# Fitting an antibody Fv to a BrnT family toxin

A tryptophan on a helix is the landmark of this site on a bacterial BrnT family toxin, beside a set of strands and a charged loop.

Target sequence: MVKTLKIDRIIWDEWNVEHVARHGVVPHEVVEILHGEHVVKESYRERLKVVGETRSGRILAIAIHEDSENEYYVITARDADLGERGDYLREKEGQYEKE

Starting Fv: VH: EVQLVQSGAEVKKPGASVKVSCKASGYTFESSDIHWVRQAPGQGLEWMGRIAPSDGDTNYAQKFQGRVTMTRDTSISTAYMELSRLRSDDTAVYYCARDDLRYWGQGTLVTVSS VL: QSVLTQPPSVSEAPRQRVTISCSGSSSIIEGSLIHWYQQLPGKAPKLLIYYNKRRPAGVSDRFSGSKSGTSASLAISGLQSEDEADYYCAADEEETDSWVFGGGTKLTVL

The predicted pose of the binder on its target:
């Protein structure tokens, strides 16, 4: 089941900007996914995994934590692995069929 | 009002096993990993591992791999840590914790003596 | 042999400022989220700082965290007798779902 995240603020600091950069990811790619089309994993963990696609077609796996109501800290972001990509593409097609 | 309430103190002999329980309340049990951390008398904190209550997935510190088993029962919001083949240097207070170790149980003293 | 090294003890006078260091390799310090815990005698640890420098609700702004290179630091300003406790840093490695604690630092308020 896909959950819609309400995001009022994405929290960036010097550490998480540099951390995602180690995976070749820049903050605007994360922002594109978090505010665009994405799949939230069905886990109800305090750390959520979001998988989505940038405008350039890059599929990322993003870990976030809701630090306060609707404000999310980006823990990490990287290219999605084969399982994560496959899950995303299946859920994306299923989501469009429900709408 | 998050609470983690652990089972009572135990005294064990070397070679035995111990199973400590951690009952959660005040939040959705499946929404947070449960971690186990121990502390020998007069010593520092030592991370033992974690369990994801939603699917039972675990990750153990290498030191405890093969001796520790972490389980849960979602119907009663309870996590368990079992440590086998106990030895005297396993004497410690065992804590459960959640939410990036923000909320801690009260601790369970396990004494291993012959 | 702790992956994270803390001084065994520090001391400082009331109302002054103290820092507690947490050292490790750059791969651990820069590659992990660093958290700080206070442990009063006979009590469970209490979270003071998470995600390197963020404070949970209810924790005084006298506590602050920082991180650079191979070191993280907890600073405590306006020292009070109630701050006398053991303090631990912890590294949270997201990629491995693993945690490690520093050896702990005993703070004495003179």

HC and LC mark the binder's heavy and light chain residues, numbered sequentially along each chain; residues with neither prefix belong to the target. Every structure and outcome here is a computed prediction, untested by experiment.

At the start, the light chain meets that tryptophan, target W15, along with R22 and the strands bearing H65 and D67. The heavy chain meets the stretch from target Y44 to R47. Each candidate is made from the incumbent, the best design so far, and compared with it.

## 1. HC S32R/LC L33R

HC S32 hydrogen-bonds to target E46, and LC L33 rests against W15. What happens when both become arginine?

Predicted affinity falls sharply, and the binder cannot be placed reliably. Long, charged side chains may crowd these positions, though the two effects cannot be separated.

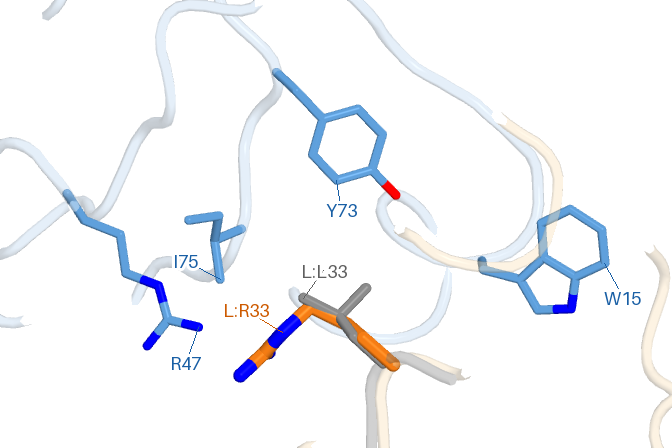
LC L33R is shown near target W15, R47, Y73 and I75, with the old side chain gray, the new one orange and target residues blue. Throughout, dashed lines are the polar contacts of just the one model drawn; the text goes by what most predictions agree on, which may be fewer bonds.

## 2. HC R102K

HC R102, in CDR-H3, has no consistent contact with the target. Does lysine make a difference?

The ranking is essentially unchanged, and the incumbent stays. Lysine keeps the charge and likewise finds no steady partner, although elsewhere LC E30 loses its salt bridge to target R22.

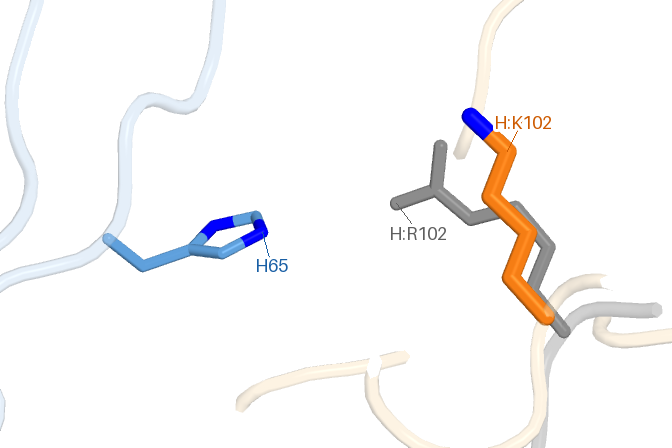
HC R102K is shown with target H65.

## 3. HC S32D/LC Y51G

HC S32 hydrogen-bonds to target E46, while LC Y51 hydrogen-bonds to H65 and lies against H65 and Y73. How do aspartate and glycine fare?

This candidate ranks far lower, with no dependable binding position. Aspartate may repel E46, and glycine removes an aromatic surface; either could be responsible.

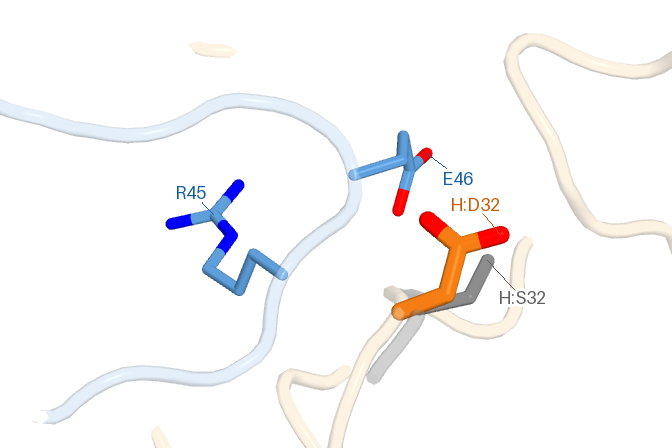
HC S32D is laid onto the earlier design's pose beside target R45 and E46.

## 4. LC L33T/D92Y

LC L33 touches target W15, and LC D92 forms a salt bridge with R47. What follows from threonine and tyrosine here?

The Fv is predicted to bind much more weakly, and its placement is uncertain. Less hydrophobic cover for W15, or a bulky neutral ring beside R47, could account for this.

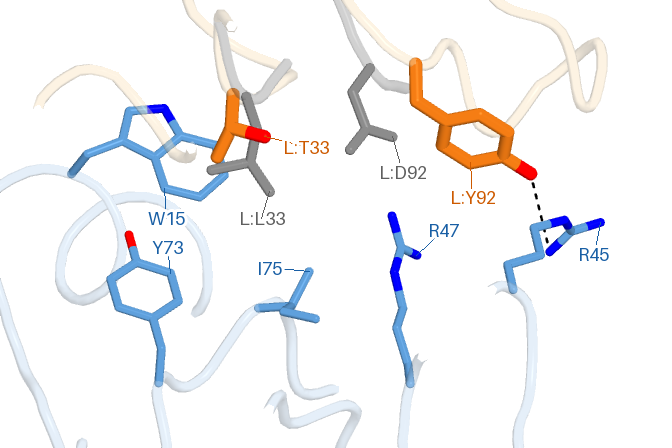
LC L33T/D92Y is shown among target W15, R45, R47, Y73 and I75.

## 5. HC D33W/LC G31D

HC D33 pairs with target R45, while LC G31 only grazes W15, H19 and R22. What do tryptophan and aspartate bring?

Predicted affinity rises, and both replacements pass into a new incumbent. HC W33 lies against target Y44, E46 and R47, with a backbone hydrogen bond to E46. LC D31 forms a salt bridge with R22, and HC S54 gains a hydrogen bond to Y44.

The broad ring may offset the lost salt bridges to R45 and R47, but neither replacement can take sole credit.

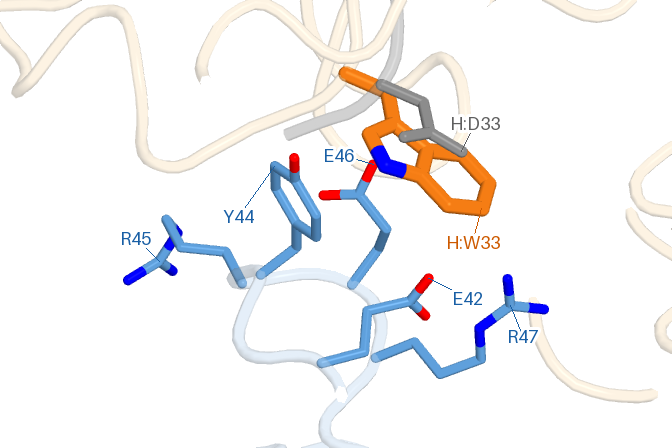
HC D33W is shown with target Y44, R45, E46 and R47.

## 6. HC A52N/D100E

HC A52 sits against target Y44, and HC D100 against the similarly charged E46. How does enlarging both play out?

The pair ranks far lower. HC E100 reaches target R47 and H65, but HC N52 merely brushes S43 and Y44. The hydrogen bonds from HC W33 to E46 and HC S54 to Y44 disappear, suggesting a disturbed fit around the target loop.

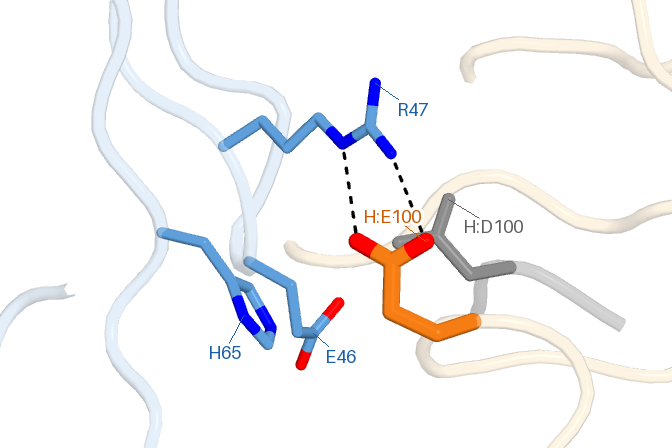
HC D100E is shown with target E46, R47 and H65.

## 7. HC D100E

What if HC D100, beside target E46, becomes glutamate on its own?

Predicted affinity falls. HC E100 gains a salt bridge to target R47, contact with H65 and a backbone hydrogen bond to E46, yet remains near that residue's negative charge. HC W33 shifts from E46 and R47 to R45, and HC S54 loses its bond to Y44. The extra reach apparently costs more than it earns.

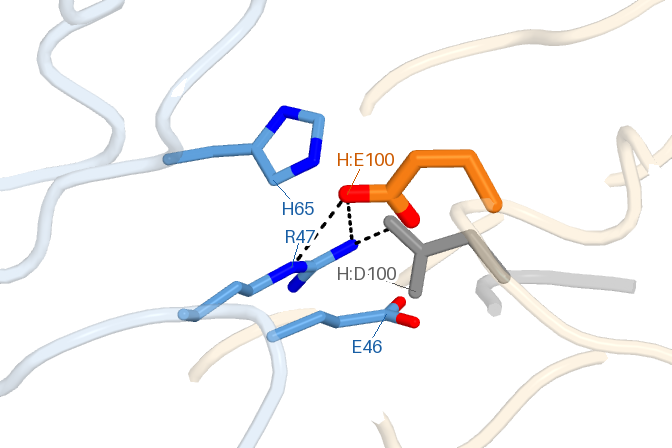
HC D100E is shown beside target E46, R47 and H65.

## 8. HC D99H

HC D99 forms a salt bridge with target R45 but lies near the acidic E46. How does histidine compare?

It is predicted to bind more weakly. HC H99 hydrogen-bonds to the backbone of target E66 instead, and HC S32 loses its bond to E46. New contacts around H65 and D67 seem not to repay the losses at the loop.

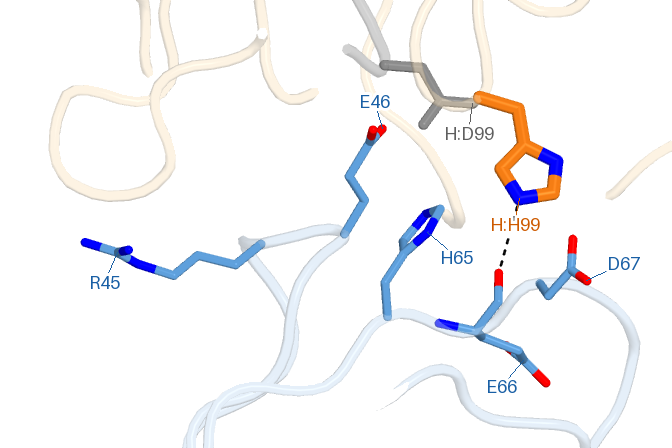
HC D99H is shown with target R45, E46, H65, E66 and D67.

## 9. HC A52N

HC A52 rests on target Y44. What does asparagine do there alone?

The candidate ranks lower. HC N52 hardly meets Y44, and the HC S54 hydrogen bond again goes, although two salt bridges to target R47 return. A small side chain probably fits this ring better. Both replacements in candidate 6 thus carry a cost.

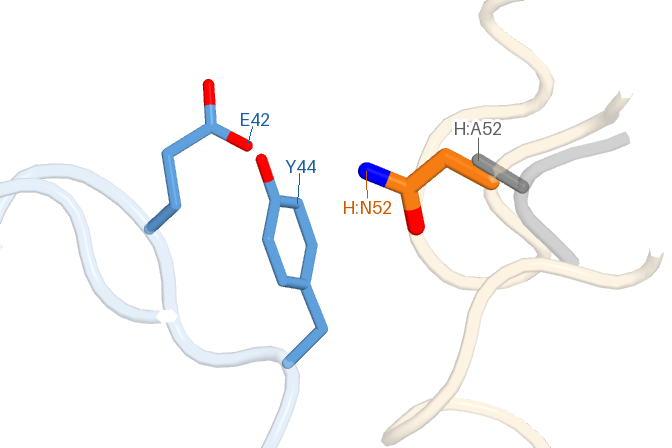
HC A52N is shown with target E42 and Y44.

## 10. HC S31K/D100E

HC S31 bonds backbone to backbone with target R45, and HC D100 abuts E46. What comes of combining lysine and glutamate?

Predicted affinity falls. The backbone bond of HC K31 moves to target E46 and HC E100 pairs with R47, while HC S32 and HC S54 lose their hydrogen bonds. Lysine evidently does not rescue the glutamate.

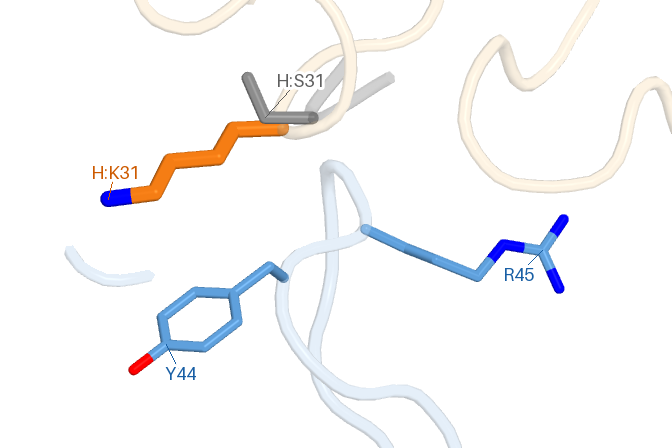
HC S31K is shown with target Y44 and R45.

## 11. HC D57N

HC D57, in CDR-H2, has no lasting target contact. Does removing its charge matter?

The candidate ranks about level, so the incumbent remains. Asparagine is just as disengaged, which probably explains the indifference.

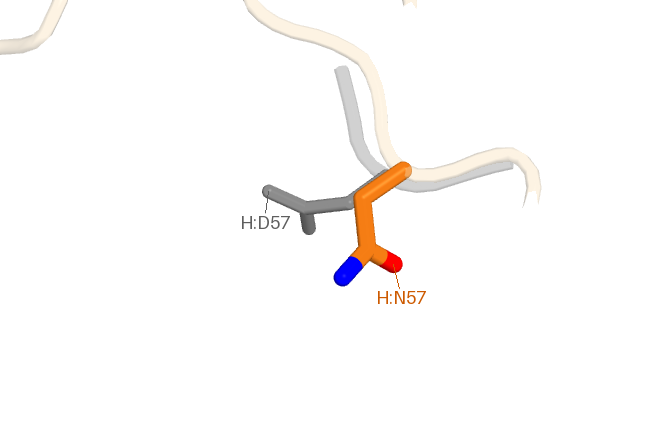
HC D57N is shown with no target residue near enough to draw.

## 12. HC W33V/LC N52L

HC W33 spans target Y44, E46 and R47, whereas LC N52 skims W15. How do valine and leucine perform?

This Fv is predicted to bind more weakly. HC V33 touches target Y44 and R45, with a backbone bond to Y44. LC L52 settles on W15, but LC E30 loses its backbone bond there. Losing the large ring is a plausible cause, though leucine may contribute.

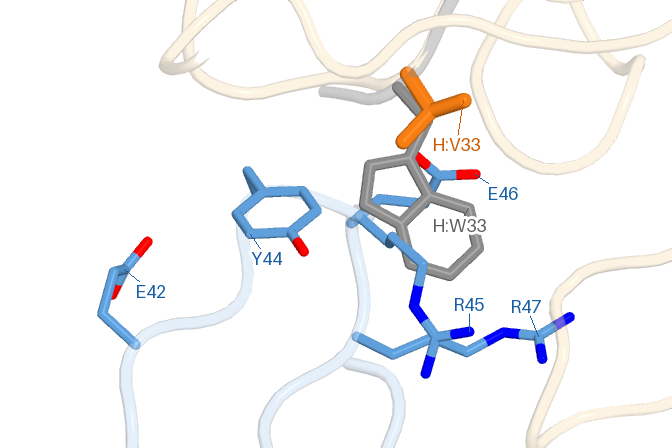
HC W33V is shown with target Y44, R45, E46 and R47.

## 13. LC Y50H

Framework residue LC Y50 leans on target D67 and hydrogen-bonds to it. What is the effect of histidine?

It ranks lower. LC H50 scarcely reaches target H65 or D67, and HC W33 loses its hold on E46 and R47. Tyrosine's length and hydroxyl probably suit the gap to D67.

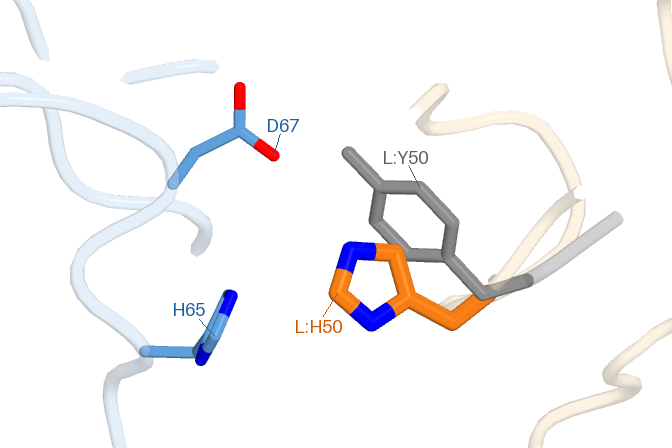
LC Y50H is shown with target H65 and D67.

## 14. HC R98L

HC R98 lies near target R45, another positive charge. What does a neutral leucine change?

Predicted affinity falls steeply. HC L98 makes no stable target contact, and HC W33 parts from E46 and R47. Direct contacts do not explain arginine's value; it may support the shape of the heavy chain loops.

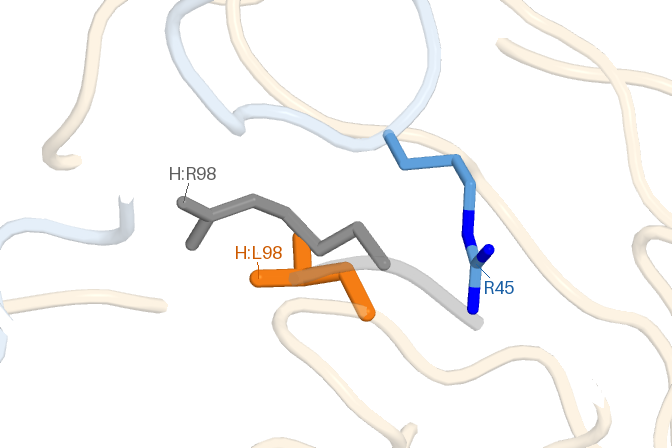
HC R98L is shown with target R45.

## 15. LC D31A

LC D31 forms a salt bridge with target R22. Where does alanine leave the design?

It ranks higher and becomes the incumbent. LC A31 only grazes target W15 and H19, while LC E95 regains a hydrogen bond to H23. HC W33 loses its contact with R47, and LC E94 its salt bridge there.

The contacts give no clear explanation. With LC E30 also pairing with R22, a second acid may not repay the cost of shedding its water.

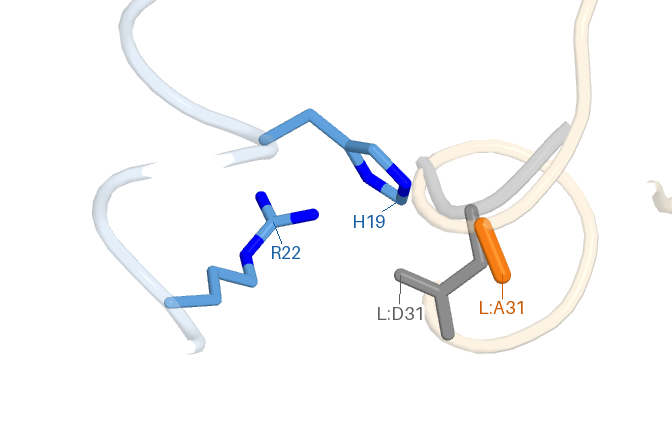
LC D31A is shown with target H19 and R22.

## What this target wants

The best design overall carries HC D33W/LC G31A: VH: EVQLVQSGAEVKKPGASVKVSCKASGYTFESSWIHWVRQAPGQGLEWMGRIAPSDGDTNYAQKFQGRVTMTRDTSISTAYMELSRLRSDDTAVYYCARDDLRYWGQGTLVTVSS VL: QSVLTQPPSVSEAPRQRVTISCSGSSSIIEASLIHWYQQLPGKAPKLLIYYNKRRPAGVSDRFSGSKSGTSASLAISGLQSEDEADYYCAADEEETDSWVFGGGTKLTVL

It ranks far higher than the start, with moderate confidence in its predicted interface.

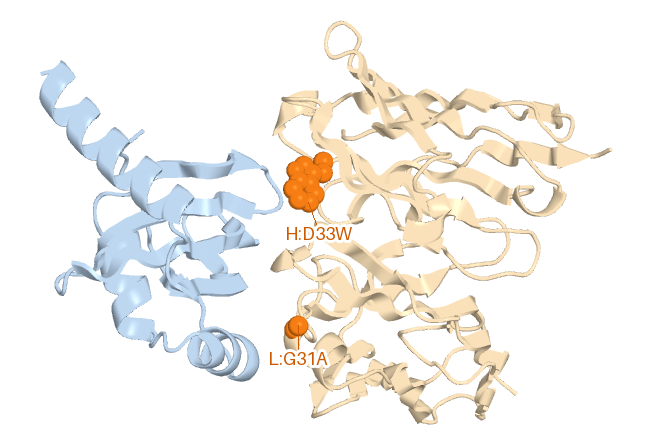
The whole final complex has the target in pale blue, the binder in pale orange and the HC D33W/LC G31A side chains as orange spheres.

Along target Y44 to R47, the predictions favor a broad aromatic at HC 33, although tryptophan is never isolated by a single replacement. Around it they favor alanine at HC 52, hydrogen-bonding serines at HC 32 and HC 54, and retention of HC R98, HC D99 and HC D100 despite nearby like charges.

On the light chain, the favored design covers target W15 with LC L33, meets D67, H65 and Y73 with LC Y50 and LC Y51, and pairs LC E30 with R22, LC R54 with D67 and LC D92 with R47. At LC 31, small, neutral alanine is preferred to aspartate.

The predictions discourage asparagine at HC 52, a longer acid at HC 100 and a shorter ring at LC 50. They also argue against gaining salt bridges to target R47 at the expense of the close fit around Y44 and E46.